The target, a possible transcriptional regulatory protein from bacteria: MKGNTVTAEEVADLLLELARHLRRRTHPVRQGELTPEQFWLLKRLWLRGPLRIGELANELGITAGAATVACKRLERAGFVQRARGVGGDERVVVVDLTSEGRERLREWQARRRAFLVRLLETLGPDELATLYPLLARLLAAAEQEDTGADAPR

The starting design, a 91-residue minibinder: PTPAEARALDAAVARRLRELKERLRRGEFPDDPATMARVMAEVDEILKGLSPRAARRTARIVREARGADPYDLSPELIQFYLWRLLAVLDD

The site on the target is mostly helical. One side is rich in positive charge, with Arg20, Arg23, Arg24 and Arg30. The other offers nonpolar surface at Pro36, Trp40, Leu60 and Ile62, along with the acidic Glu37. The binder lays its fourth helix across this surface and faces the arginines mainly with loops. All structures and binding effects described here are computed, not measured in a laboratory.

If Glu76Leu is engineered into the fourth helix of this binder, the target is predicted to find it a looser partner. Glu76 forms a salt bridge with the target's Arg30 and rests against His27, Val29 and Trp40. Leucine still touches His27 and Val29 but gives up Trp40 and the salt bridge, which suggests that a nonpolar side chain cannot make up for the missing charge. The starting design stays.

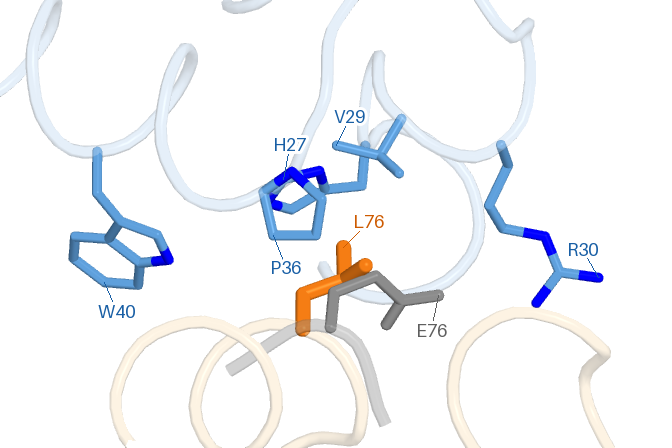
Glu76Leu near the target's His27, Val29, Arg30 and Trp40, with the old side chain in gray, the new one in orange and target residues in blue. The close-ups each come from a single predicted structure, whose polar contacts are dashed; the text counts only contacts that most of the models share.

In the presence of Arg57Tyr and Gln79Trp, predicted binding appears diminished. In the third helix, Arg57 only grazes the target's Thr63, and tyrosine finds no steady contact. Trp79 keeps the glutamine's contact with the target's Pro36 and adds Glu37, but the binder's Glu76 loses His27 and its Leu77 loses Trp40. The bulky ring may unsettle the fourth helix, though either substitution could be responsible. Neither is kept.

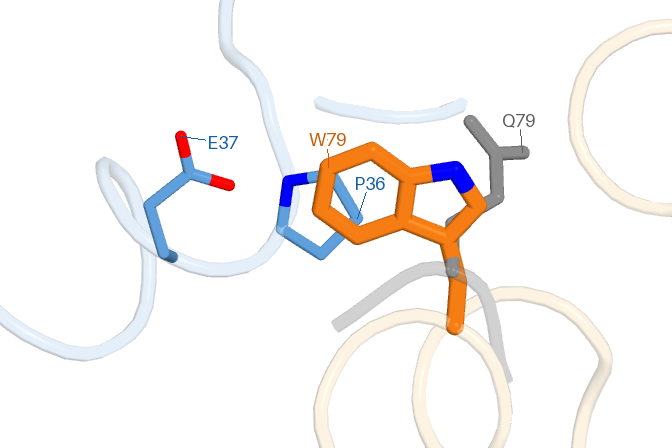
Gln79Trp beside the target's Pro36 and Glu37.

When Asp10Asn and Arg25Glu are modeled, the complex is essentially unaffected. Both sit in the binder's first helix, with no steady target contact before or after, which probably explains why their charges matter little. The starting design remains the best design so far.

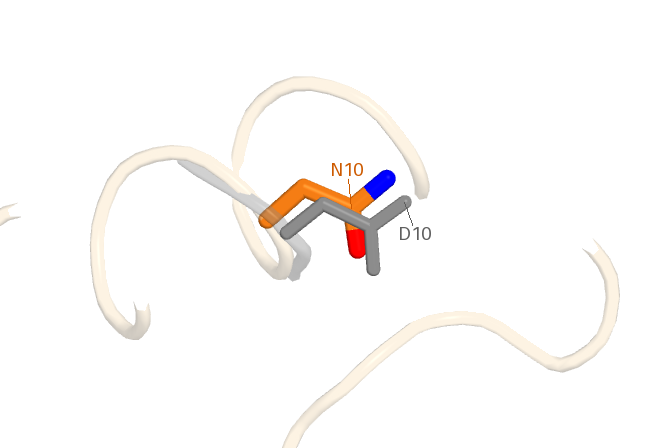
Asp10Asn, with no target residue close enough to draw.

The predicted verdict on Leu85Phe is improved binding. Neither leucine nor phenylalanine at this fourth-helix position steadily touches the target, and the only contact change is that the binder's Glu76 leaves His27. The contacts do not explain the gain, although the larger ring might help the binder's own packing. This variant becomes the best design so far.

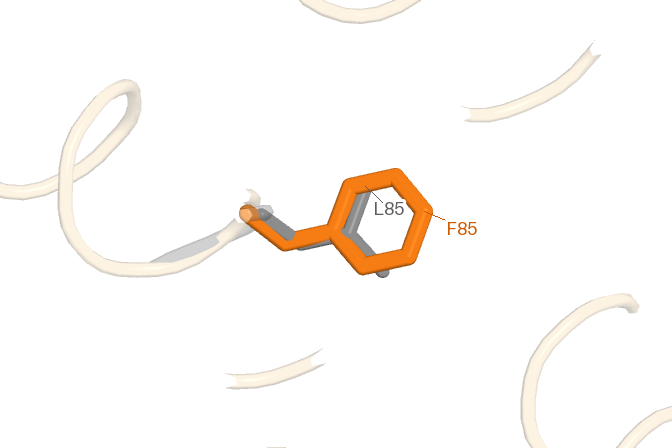
Leu85Phe, with no target residue close enough to draw.

If Ser74Tyr and Glu76Asp are added, the target is expected to find the binder a tighter partner. In the loop before the fourth helix, Ser74 touches only the target's Arg23, whereas tyrosine lies against both Arg20 and Arg23. Aromatic rings often pair well with arginine's flat, charged tip. The shorter Asp76 gives up Trp40 but forms salt bridges with Arg23 as well as Arg30. Further along, the binder's Trp83 gains a hydrogen bond to Glu37. The credit cannot be divided, and both substitutions are carried forward.

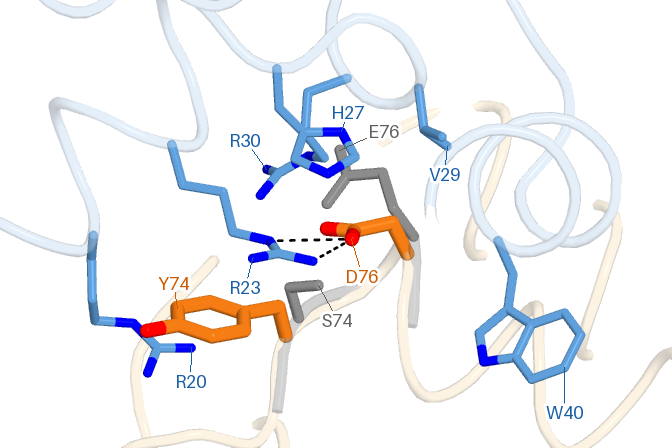
Glu76Asp and Ser74Tyr among the target's Arg20, Arg23, Val29 and Arg30.

With Asp76Glu and Ala87Glu present, modeled binding appears diminished. Glutamate at 76 regains the target's His27 and Trp40 but loses the salt bridge to Arg23, and the binder's Tyr74 slips off Arg20. Near the end of the fourth helix, Ala87 rests on the target's Ile62, while Glu87 touches Ala66 instead. The longer acid may fit the arginines less well, or a charge may be unwelcome beside Ile62. Both are dropped.

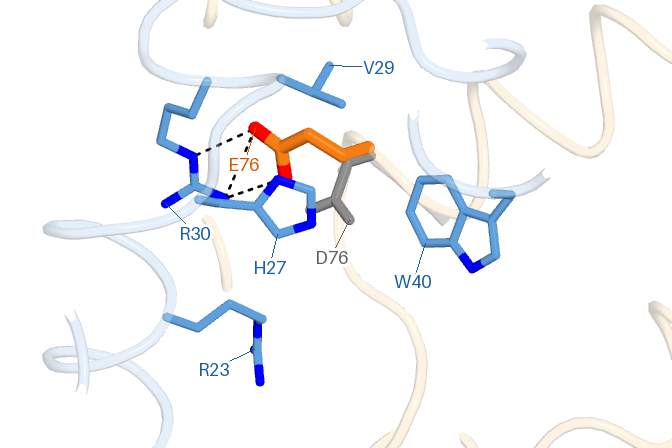
Asp76Glu near the target's Arg23, His27, Arg30 and Trp40.

When Tyr71Gln and Phe80Tyr are modeled, the complex is about as stable as the best design so far. In the loop, Gln71 keeps the backbone hydrogen bond to the target's Arg20 but loses the tyrosine's contact with Leu16. In the fourth helix, Phe80 touches the target's Pro36, Glu37, Trp40 and Leu60, and tyrosine retains only Pro36 and Trp40. New contacts from the binder's Ile61 to Gly61 and Leu77 to Trp40 may offset the losses. Neither substitution is adopted.

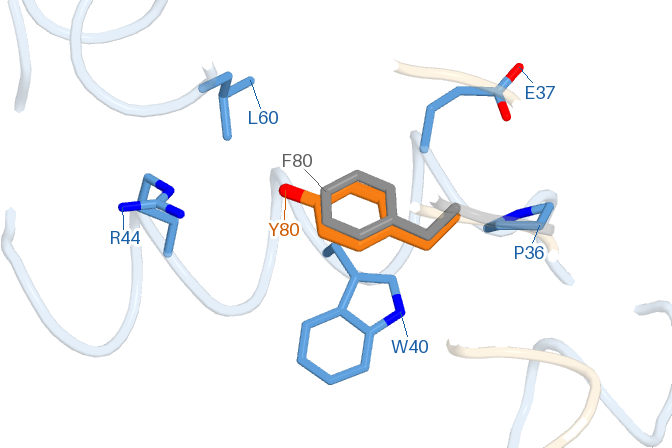
Phe80Tyr beside the target's Pro36, Glu37, Trp40 and Leu60.

The computed verdict on Asp31Leu and Arg84Glu is greatly reduced binding, with no reliable placement of the binder. Asp31, in a loop, had formed salt bridges with the target's Arg20 and Arg30, which leucine cannot do. Arg84, in the fourth helix, had lain against the target's Leu60 and Ile62 and hydrogen-bonded to the Leu60 backbone. Glutamate is shorter and cannot donate that bond. Either loss could be decisive, and the pair is discarded.

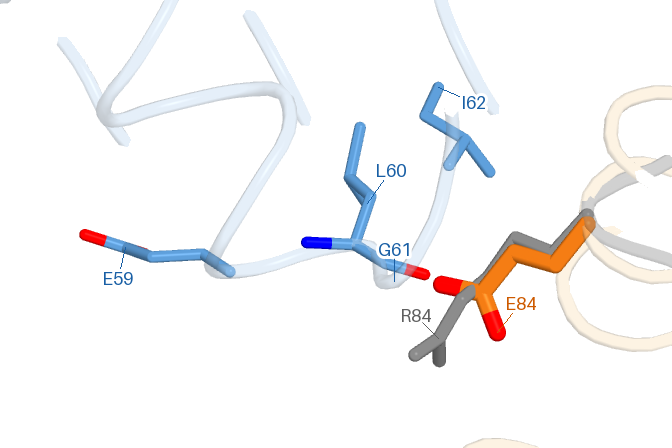
Arg84Glu, laid onto the earlier design's pose, near the target's Leu60 and Ile62.

If Asp91Glu is engineered into the binder's C-terminus, the target is predicted to find it a largely unchanged partner. Aspartate just brushes the target's Thr63, while the longer glutamate rests against it and forms a hydrogen bond. Such a bond at a chain end, probably competing with water, may be worth little. Asp91 stays.

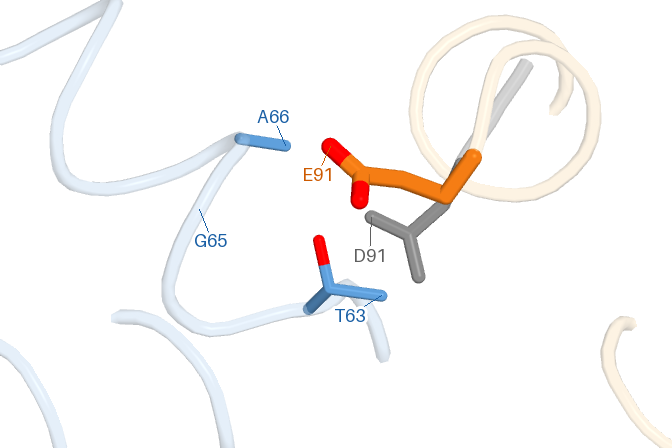
Asp91Glu near the target's Thr63, Gly65 and Ala66.

In the presence of Ile61Glu and Tyr74Phe, predicted binding appears sharply diminished, and the model cannot settle on a convincing complex. Ile61, in the third helix, had only skimmed the target's Leu60 and Gly61, while Tyr74 had covered Arg20 and Arg23. A charge at 61 might disturb the binder's fold, or the tyrosine hydroxyl might matter among the arginines, but the earlier contacts cannot tell us which. Neither change is kept.

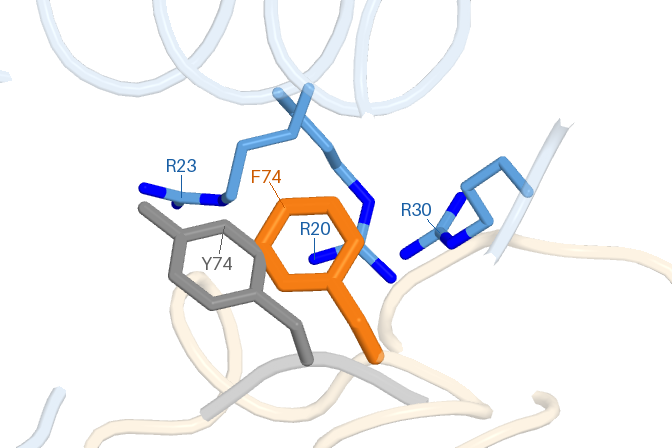
Tyr74Phe near the target's Arg20, Arg23 and Arg30.

When Asp31Trp and Pro75Ala are modeled, the complex is destabilized. Trp31 leans on the target's Arg20 but lacks the aspartate's salt bridges to Arg20 and Arg30. At the start of the fourth helix, alanine loses the proline's contact with Arg30, and the binder's Asp76 lets go of that arginine too. A new salt bridge from the binder's Lys21 to Glu37 apparently cannot compensate. The best design so far stands.

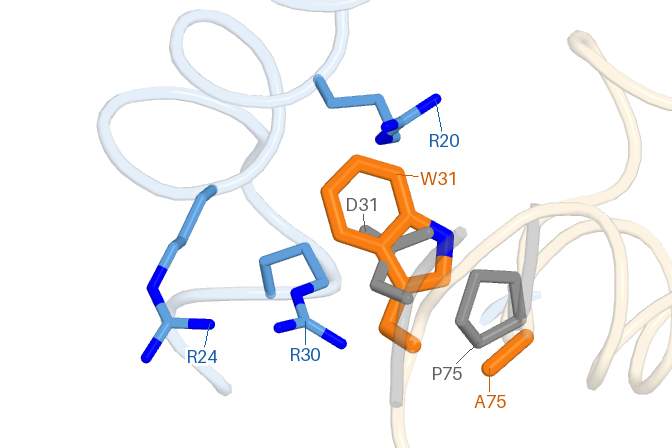
Asp31Trp and Pro75Ala near the target's Arg20, Arg24 and Arg30.

The predicted verdict on Tyr71Asn and Phe80Leu is improved binding. Asn71 still touches the target's Leu16, and the backbone hydrogen bond to Arg20 passes from this position to the binder's Pro70. Leu80 keeps the target's Pro36, Glu37 and Trp40, giving up Leu60. Leucine may sit more comfortably here than a rigid ring, or the loop may be better arranged, but the contacts show no obvious gain. Both substitutions join the best design so far.

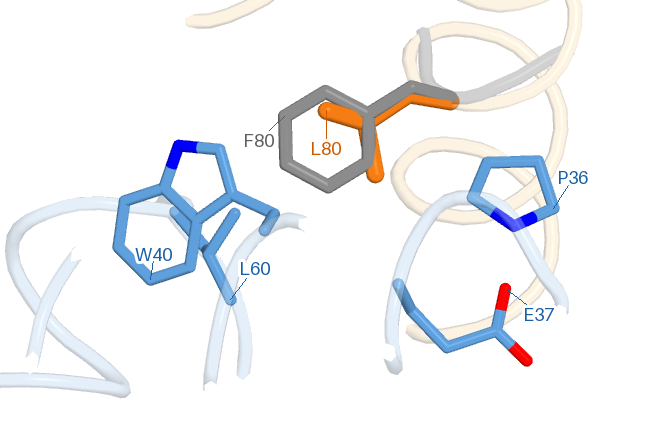
Phe80Leu beside the target's Pro36, Glu37, Trp40 and Leu60.

If Pro75Asp and Val88Ile are introduced, the target is expected to find the binder a looser partner. Asp75 adds a salt bridge to the proline's contact with the target's Arg30, but the binder's Asp76 loses its own, so the neighboring acids may simply compete. At the far end of the helix, Ile88 touches the target's Ile62 as valine did. Both are left out.

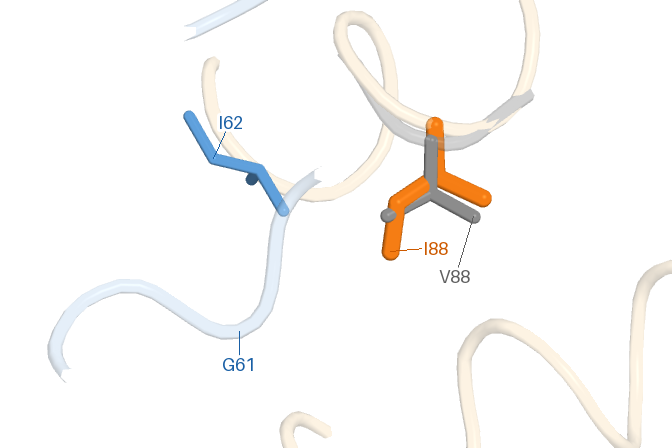
Val88Ile beside the target's Gly61 and Ile62.

With Asp32His and Leu80Ala present, modeled binding appears greatly diminished. Loop position 32 hardly reaches the target's Arg20 with either side chain. Ala80 keeps Trp40 but loses the leucine's contacts with Pro36 and Glu37, and the binder's Trp83 loses its hydrogen bond to Glu37. An underfilled center is the likelier cause, though His32 may contribute. The pair is not kept.

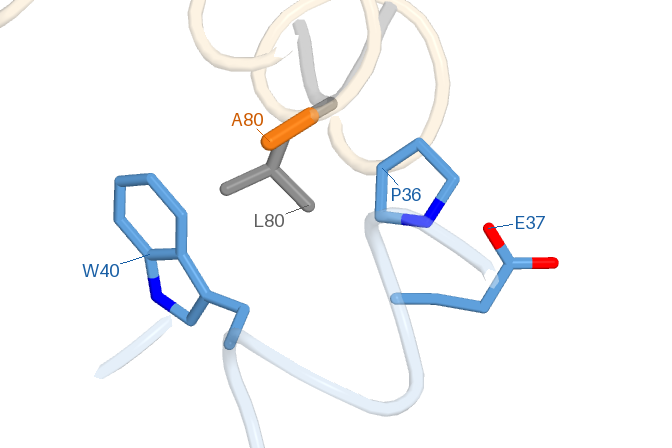
Leu80Ala facing the target's Pro36, Glu37 and Trp40.

When Asp76His and Trp83Tyr are modeled, the complex is strongly destabilized. His76 hydrogen-bonds to the target's His27 but forfeits the salt bridges to Arg23 and Arg30. Tyr83 still touches Glu37 and Ile62, yet loses the tryptophan's hydrogen bond to Glu37 and its reach to Ala70. The binder's loops also lose bonds to Arg20. Both the charged and nonpolar sides of the site seem to suffer, and neither change is retained.

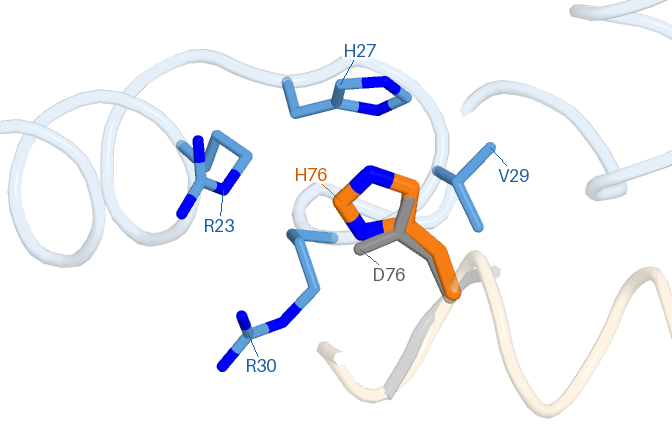
Asp76His near the target's Arg23, His27, Val29 and Arg30.

The computed verdict on Ala87Ser is essentially unchanged binding. Serine rests on the target's Ile62 as alanine does, so a small side chain seems to suffice, even with a hydroxyl. The binder's Asp31 gains a salt bridge to Arg24 without evident benefit. Ala87 stays.

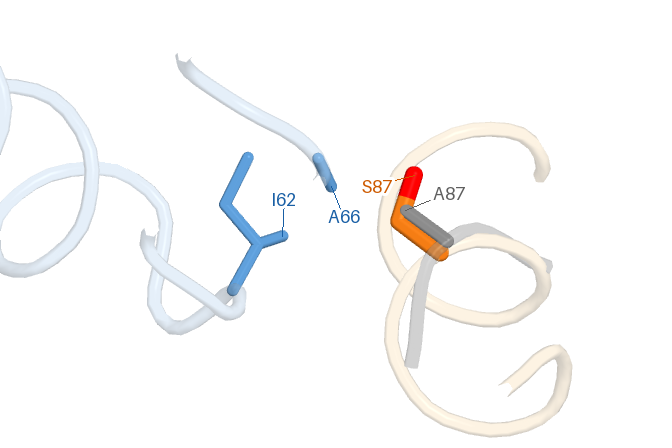
Ala87Ser beside the target's Ile62 and Ala66.

The best design overall carries Tyr71Asn, Ser74Tyr, Glu76Asp, Phe80Leu and Leu85Phe. It is predicted to bind far better than the start, with a confidently modeled interface.

Its sequence: PTPAEARALDAAVARRLRELKERLRRGEFPDDPATMARVMAEVDEILKGLSPRAARRTARIVREARGADPNDLYPDLIQLYLWRFLAVLDD

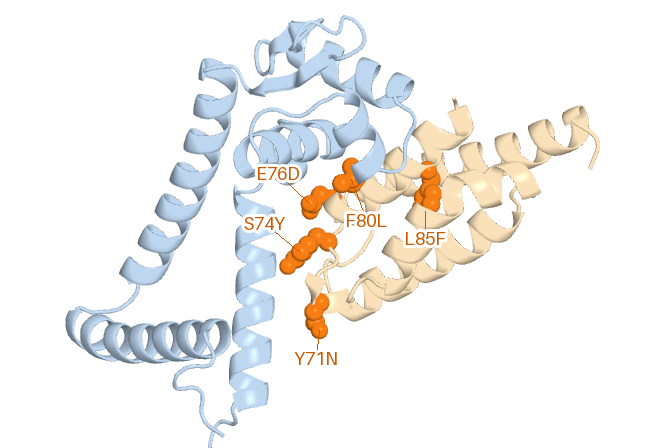
The final complex, with the target in pale blue, the binder in pale orange and side chains that differ from the start as orange spheres.

Against the target's Arg20, Arg23 and Arg30, the predictions favor well-placed acids and an aromatic ring: the binder's Asp31, Asp76 and Tyr74, supported by Pro75 and by backbone hydrogen bonds from Pro70 and Leu73. Against Pro36, Glu37 and Trp40, they favor a substantial nonpolar side chain at binder position 80, with leucine in the best design. Trp83 spans the target's Glu37, Ile62 and Ala70, Arg84 donates a hydrogen bond to the Leu60 backbone, and a small residue at 87 joins Val88 on Ile62. Phe85 is favored without any steady target contact.

The predictions argue against removing the acid at binder position 31 or 76, crowding in another at 75, shrinking 80 to alanine, replacing Trp83, or putting glutamate at 61, 84 or 87. Apart from the loss of the acid at 76, these warnings rest only on paired substitutions, so the blame on any one position remains tentative.